# Reworking a nanobody against YhbY

The starting design was a 125-residue nanobody directed at YhbY, an RNA-binding protein involved in ribosome assembly.

Target: MSSLSPKEKRRLADSVQQEAPHVHVGKRGLCSEVLDEIDRQLEAREVIKVRILKSALQVENCDRKTLAKKLAEAVGAEILDIRGLTAVLYRKRRLYKR

Starting nanobody: EVQLLESGGGLVQPGGSLRLSCAASGRDLSAYPMGWFRQAPGKGREFVATISREFGVTYYGDSVKGRFTISRDNSKNTAYLQMNSLRAEDTAVYYCAADKQSGPGKGRFENSEYWGQGTQVTVSS

Predicted complex (target, then binder):
Amino acid sequence: MSSLSPKEKRRLADSVQQEAPHVHVGKRGLCSEVLDEIDRQLEAREVIKVRILKSALQVENCDRKTLAKKLAEAVGAEILDIRGLTAVLYRKRRLYKR
Amino acid sequence: EVQLLESGGGLVQPGGSLRLSCAASGRDLSAYPMGWFRQAPGKGREFVATISREFGVTYYGDSVKGRFTISRDNSKNTAYLQMNSLRAEDTAVYYCAADKQSGPGKGRFENSEYWGQGTQVTVSS
């Protein structure tokens, strides 16, 4: 289960509410290049807004909630919010030792 | 506890194919994302492919895209790596891993909970 409280989840989702989507998922679906971009954005920002284009739903042959779950599972992220064709994902940055 | 055992390695000519298997015991693999990693002599461990737990979303390293296919058969408690168009640079010990999270990113293999002992793949003419 998530270590985030419901209050923490709302705060994080609200933090990106007014931002433009950081990543779009379209006709390429959940291909490796798209997953790489989402991974980079999660590592940089921890909280990202993903726009799910209708073409992604067609290519992946699923509804928006299922596609958001597939994506979150694939990148090891937690879903903070799903509204319309937008999903907010969270993943804590990996710790690097130098 | 999950115990993983790889098989299917061997000697093959360039352009050939092999299918690796990763049989699990102890626990049901359907609860885990699965991955394949490899280590060539004198090099660090390299990510090869992952497959997610529920939805079967696959992700491949750049060097193997289009040539390798990861799959799973939960009824046999087994994961597979189909390797086609093999090249000399694919020579390595191949390891399967089970982890609570799958996905891209180099750090994920460091968090894998269970690892097999490896199977050797040698591509040589």
């Amino acid at each position: 289960m998530s270590s985030l409280s419901p209050k923490e989840k709302r705060r994080l989702a609200d933090s990106v509410q007014q931002e433009a989507p950081h990543v779009h998922v379209g006709k390429r679906g959940l291909c490796s290049e798209v997953l790489d971009e989402i991974d980079r954005q999660l590592e940089a920002r921890e909280v990202i807004k993903v726009r799910i284009l209708k073409s992604a739903l067609q290519v992946e042959n699923c509804d928006r909630k299922t596609l958001a779950k597939k994506l979150a599972e694939a990148v090891g992220a937690e879903i903070l919010d799903i509204r319309g064709l937008t999903a907010v994902l969270y993943r804590k940055r990996r710790l690097y030792k130098r | 506890e999950v115990q993983l055992l790889e098989s299917g390695g061997g000697l093959v000519q360039p352009g050939g194919s092999l299918r690796l298997s990763c049989a699990a015991s102890g626990r049901d693999l359907s609860a885990y994302p699965m991955g394949w990693f490899r280590q060539a002599p004198g090099k660090g461990r390299e990510f090869v492919a992952t497959i997610s737990r529920e939805f079967g979303v696959t992700y491949y390293g750049d060097s193997v895209k289009g040539r390798f296919t990861i799959s799973r058969d939960n009824s046999k408690n087994t994961a597979y790596l189909q390797m086609n168009s093999l090249r000399a640079e694919d020579t390595a010990v191949y390891y399967c891993a089970a982890d609570k999270q799958s996905g891209p990113g180099k750090g994920r293999f460091e968090n894998s909970e269970y690892w097999g002992q490896g199977t050797q793949v040698t591509v040589s003419s």

Numbering runs sequentially along each chain, without an antibody scheme. Nothing was measured in a lab: every structure and outcome came from computation.

The nanobody sat against two target helices. Its CDR2 loop gathered around the target's Glu73 and reached across to Asp36, while CDR3 hydrogen-bonded to the backbone of the target's Ala74 and Gly76. Framework Lys65 formed a salt bridge with the target's Glu33. Each step made replacements in the template, the best design so far, and was compared with it.

## Step 1: Arg108 to Asp

Arg108, in CDR3, lay near the target's like-charged Arg91 and Arg94. The verdict on Asp was reduced predicted binding, and the template stood. No reliable pose emerged. Reversing the charge may have traded one repulsion for another, since the target's Asp39 was also nearby.

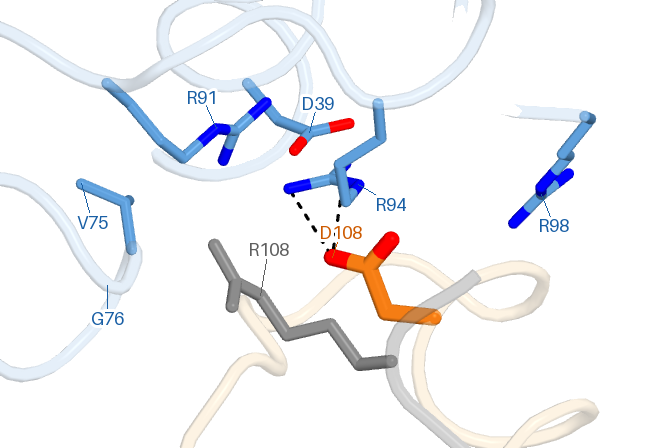
Arg108 to Asp near target Asp39, Arg91 and Arg94, with old side chains gray, new ones orange and target residues blue. These views use one predicted model apiece and draw its polar contacts as dashes; the text follows the consensus of the predictions, so the two can differ.

## Step 2: Tyr59 to Lys

CDR2's Tyr59 rested against the target's Ser32 and Asp36, hydrogen-bonding to the latter. With Lys, predicted engagement fell, so the template stayed. Lysine formed a salt bridge with Asp36, but the binder's Pro104 left the target's Asp39. A flexible charged chain probably could not replace the ring's broad surface.

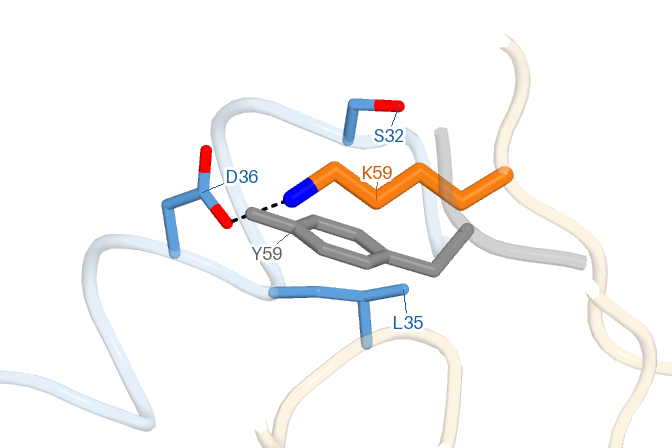
Tyr59 to Lys beside target Ser32, Leu35 and Asp36.

## Step 3: Ala31 to Ser, Phe55 to Tyr, Gly105 to Leu

Phe55, in CDR2, lay against the target's Lys69, Lys70 and Glu73. Ala31 (CDR1) and Gly105 (CDR3) had no lasting contacts. The trio was a predicted gain for binding and became the template.

Tyr55 kept the ring's contacts and Ser31 made none, while Leu105 met the target's Ala74 through packing and a backbone hydrogen bond. The binder's Arg53, Tyr60 and Lys106 gained polar links to the target's Glu73, Ser32 and Asp36, respectively. Leucine's added surface may have helped, but this step could not apportion credit.

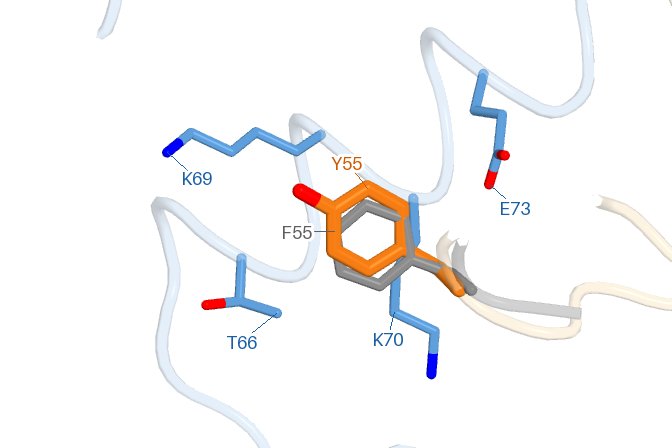
Phe55 to Tyr among target Thr66, Lys69, Lys70 and Glu73.

## Step 4: Tyr59 to Glu

Tyr59 now touched the target's Leu35 as well as Ser32 and Asp36. The verdict on Glu was sharply reduced predicted binding, and it was discarded. Glutamate still touched Leu35 but faced the like-charged Asp36, and the binder's Tyr60 and Lys65 lost their polar links. Repulsion probably compounded the loss of the ring.

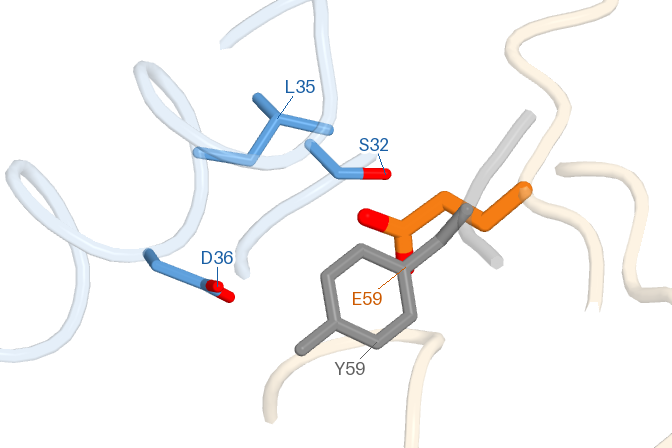
Tyr59 to Glu beside target Ser32, Leu35 and Asp36.

## Step 5: Gly56 to Ala

Gly56, in CDR2, only grazed the target's Glu73. With Ala, predicted engagement dropped steeply, and the template was kept. The pose became uncertain. Contacts did not explain this, but the loop may need a backbone shape that only glycine adopts easily.

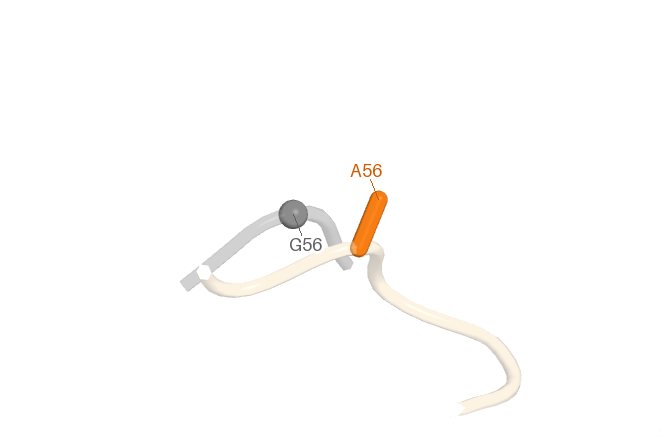
Gly56 to Ala, with no target residue close enough to draw.

## Step 6: Ser52 to Lys, Arg53 to Tyr, Gly103 to Arg

In CDR2, Ser52 and Arg53 both hydrogen-bonded to the target's Glu73, while CDR3's Gly103 brushed Glu73 and Gly76. The set was a large predicted loss for binding and was dropped. No dependable pose remained. Long side chains at two formerly small positions may have crowded the site, though no replacement could be blamed individually.

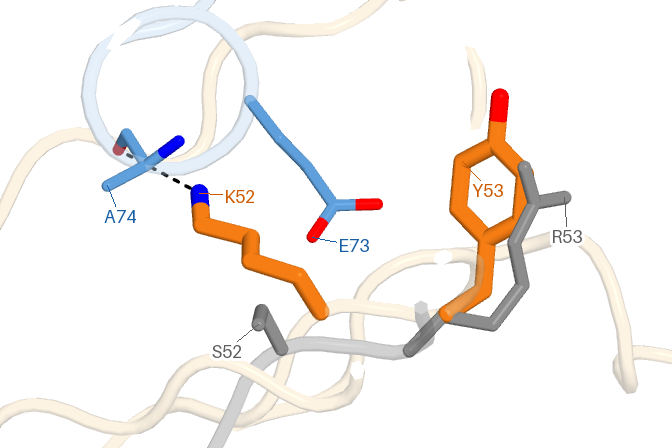
Ser52 to Lys and Arg53 to Tyr near target Glu73 and Ala74.

## Step 7: Ser102 to Lys

Ser102, in CDR3, had no persistent target contact in this template. The verdict on Lys was improved predicted binding, and it was carried forward. Lysine made no persistent contact either, leaving the gain unexplained.

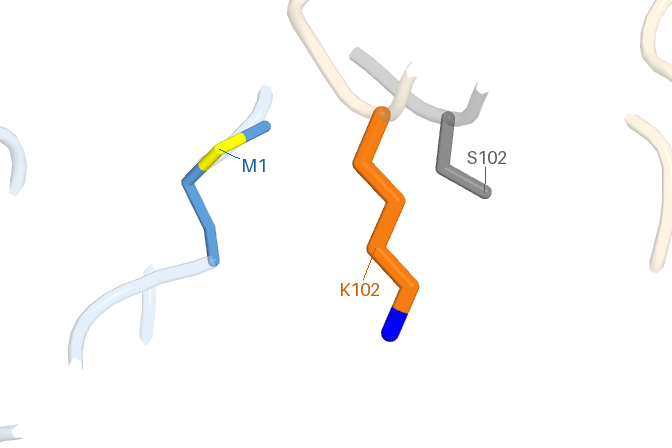
Ser102 to Lys, with target Met1.

## Step 8: Lys102 to Gly, Pro104 to Ile, Gly107 to Lys

Of these CDR3 residues, only Pro104 held a steady contact, against the target's Val75. With all three replaced, predicted engagement was comparable to the template's, which was retained.

The pose shifted. Ile104 took over the target's Ala74 from Leu105, which moved to the target's Leu35 and Asp39. Gly102 skimmed the target's Gly76, and Lys107 found no partner. Helpful and harmful effects may have cancelled.

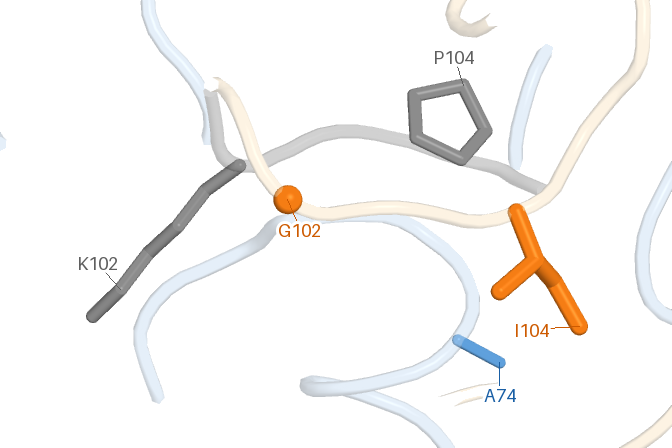
Pro104 to Ile and Lys102 to Gly with target Ala74, the old binder laid onto the new pose.

## Step 9: Tyr55 to Asp

Tyr55 lay along the target's Lys69, Lys70 and Glu73. Asp was a heavy predicted loss for binding and was not kept. It gave no trustworthy pose. Lysines offer long hydrocarbon stems as well as charge, and a ring probably covered those better than a short acid, which Glu73 might also repel.

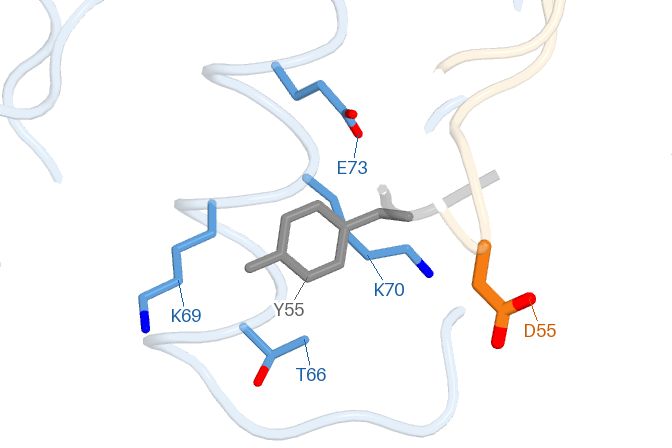
Tyr55 to Asp, laid onto the template's pose near target Thr66, Lys69, Lys70 and Glu73.

## Step 10: Leu105 to Gly

Leu105 packed against the target's Ala74 and shared a backbone hydrogen bond with it. The verdict on Gly was greatly reduced predicted binding, so leucine stayed. Glycine made no stable contact, and the pose moved, with the binder's Gly103 bonding to Ala74 instead. This reversal isolated one replacement from step 3 and suggested that leucine's bulk helped seat CDR3.

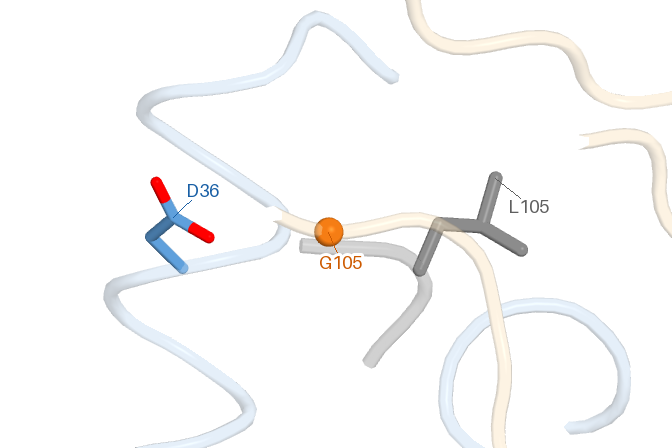
Leu105 to Gly with target Asp36, the old binder laid onto the new pose.

## Step 11: Pro104 to Ile

Pro104, resting on the target's Val75, was now replaced alone. Predicted engagement improved, making this the template.

Ile104 packed against the target's Ala74 and formed a backbone hydrogen bond with it, plausibly because isoleucine has the amide hydrogen that proline lacks. Leu105 again moved to the target's Leu35 and Asp39, while Lys106 lost its salt bridge to the target's Asp36. The other two replacements in step 8 had apparently masked this benefit.

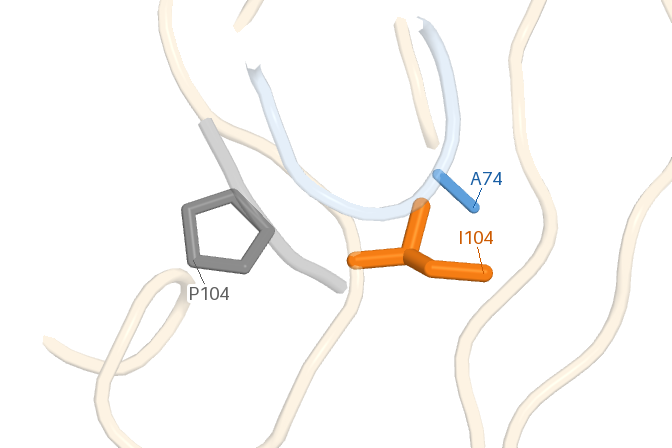
Pro104 to Ile at target Ala74, the old binder laid onto the new pose.

## Step 12: Tyr59 to Arg, Gly107 to Leu, Arg108 to Gly

Tyr59 still covered the target's Ser32, Leu35 and Asp36. In this template, Gly107's backbone bonded to the target's Arg94, and Arg108 formed salt bridges with the target's Asp39 and Glu43. The combination was a large predicted loss for binding and was set aside.

Arg59 paired with Asp36 but lacked the ring's packing, while Leu107 and Gly108 held no contacts. Any of these losses could have contributed.

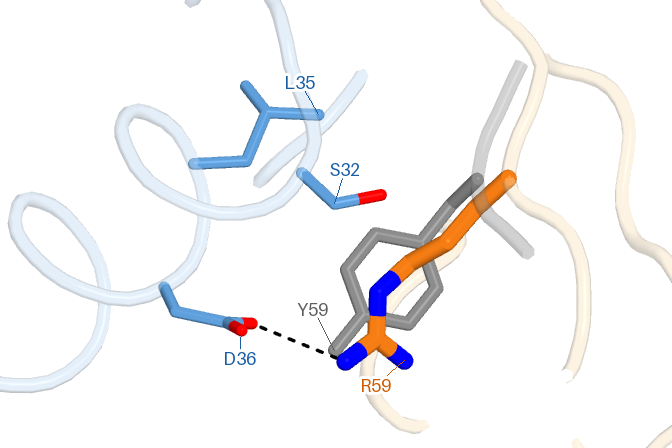
Tyr59 to Arg beside target Ser32, Leu35 and Asp36.

## Step 13: Arg53 to Tyr, Glu54 to Pro, Arg108 to His

Arg53 and Glu54 made backbone hydrogen bonds to the target's Glu73, and Arg108 bridged its Asp39 and Glu43. The verdict was essentially unchanged predicted binding, so the template remained.

Tyr53 and Pro54 only brushed Glu73, while His108 hydrogen-bonded to Asp39 and touched the target's Val75. Relief of like-charge repulsion at positions 54 and 108 may have offset the lost bonds.

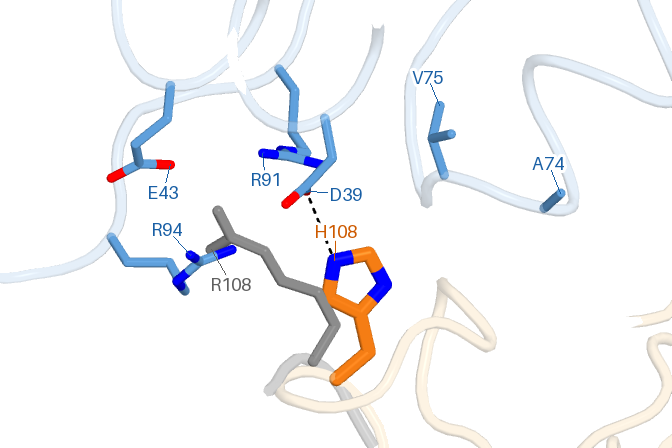
Arg108 to His among target Asp39, Glu43, Val75, Arg91 and Arg94.

## Step 14: Pro33 to Ser, Arg53 to Lys, Asp99 to Ala

Arg53 bonded through its backbone to the target's Glu73, whereas Pro33 (CDR1) and Asp99 (CDR3) had no regular contacts. Predicted engagement rose, and all three replacements entered the template.

Lys53 kept the bond, Ser33 and Ala99 made no contacts, and the binder's Gly103 gained a backbone bond to Glu73. The loops may have settled differently, but no single cause was isolated.

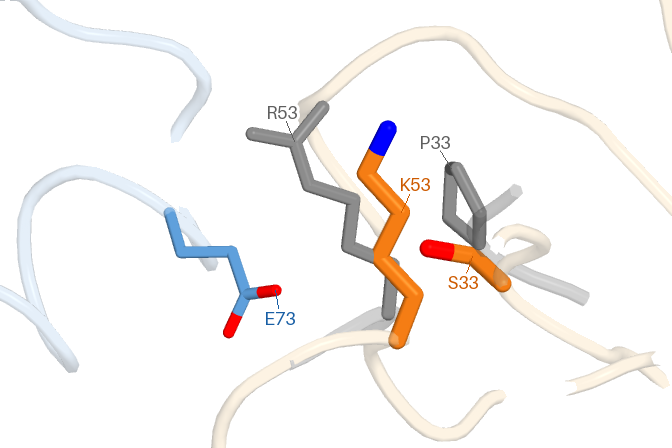
Arg53 to Lys and Pro33 to Ser, with target Glu73.

## Step 15: Gly56 to Leu, Gly103 to Ala, Ile104 to Leu

Gly56 grazed the target's Glu73, Gly103 bonded to its backbone, and Ile104 held the target's Ala74. The set was a steep predicted loss for binding, leaving the template in place.

Leu56 added no contacts and Leu104 kept isoleucine's, while Ala103 touched the target's Val75 and lost the backbone bond. Given step 5, removing Gly56 was a likely contributor.

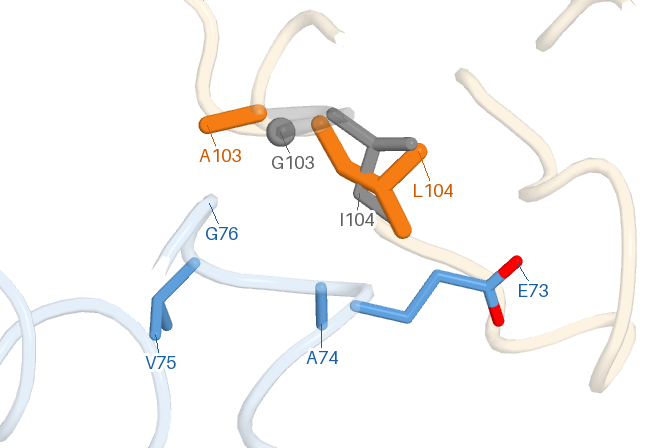
Gly103 to Ala and Ile104 to Leu along target Glu73 to Gly76.

## Step 16: Lys53 to Arg, Ile104 to Leu, Asn111 to Glu

Lys53 and Ile104 made backbone bonds to the target's Glu73 and Ala74, respectively, and CDR3's Asn111 had no steady partner. The verdict was reduced predicted binding, and the template stood.

Both bonds survived, Glu111 skimmed the target's Arg94, and Tyr55 lost a contact with the target's Thr66. Such small differences did not clearly explain the decline.

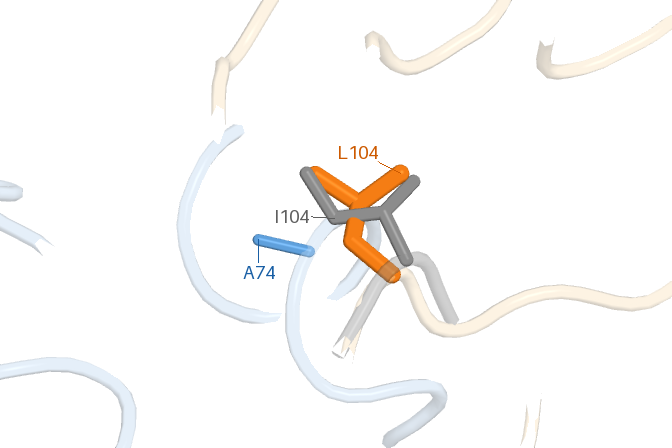
Ile104 to Leu at target Ala74.

## What the target wants

The best design came from step 14, with a confidently modelled interface and far better predicted binding than the start. It carried Ser31, Ser33, Lys53, Tyr55, Ala99, Lys102, Ile104 and Leu105.

Final nanobody: EVQLLESGGGLVQPGGSLRLSCAASGRDLSSYSMGWFRQAPGKGREFVATISKEYGVTYYGDSVKGRFTISRDNSKNTAYLQMNSLRAEDTAVYYCAAAKQKGILKGRFENSEYWGQGTQVTVSS

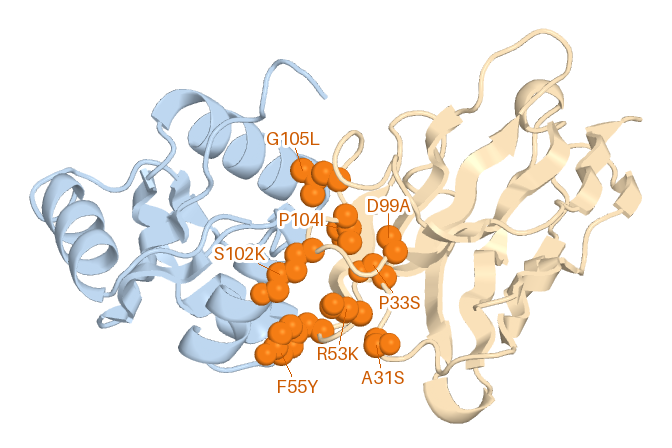
The final complex, with the target pale blue, the binder pale orange and changed side chains as orange spheres.

The predictions favor aromatic rings at binder positions 55 and 59, one over the target's Lys69 and Lys70, the other over its Ser32, Leu35 and Asp36. They also favor hydrophobic side chains in CDR3: Ile104 on the target's Ala74, and Leu105 against its Leu35, Asp39 and Val75.

The target's Glu73 gathered hydrogen bonds from Ser52 and from the binder's backbone, and Gly103 was best left small, although neither binder position was varied alone. Position 108 appeared to suit a hydrogen-bond donor for the target's Asp39, and Lys102 helped for unclear reasons.

The predictions argue against acids at 55, 59 or 108, any side chain at 56, glycine at 105, and trading the ring at 59 for a salt bridge.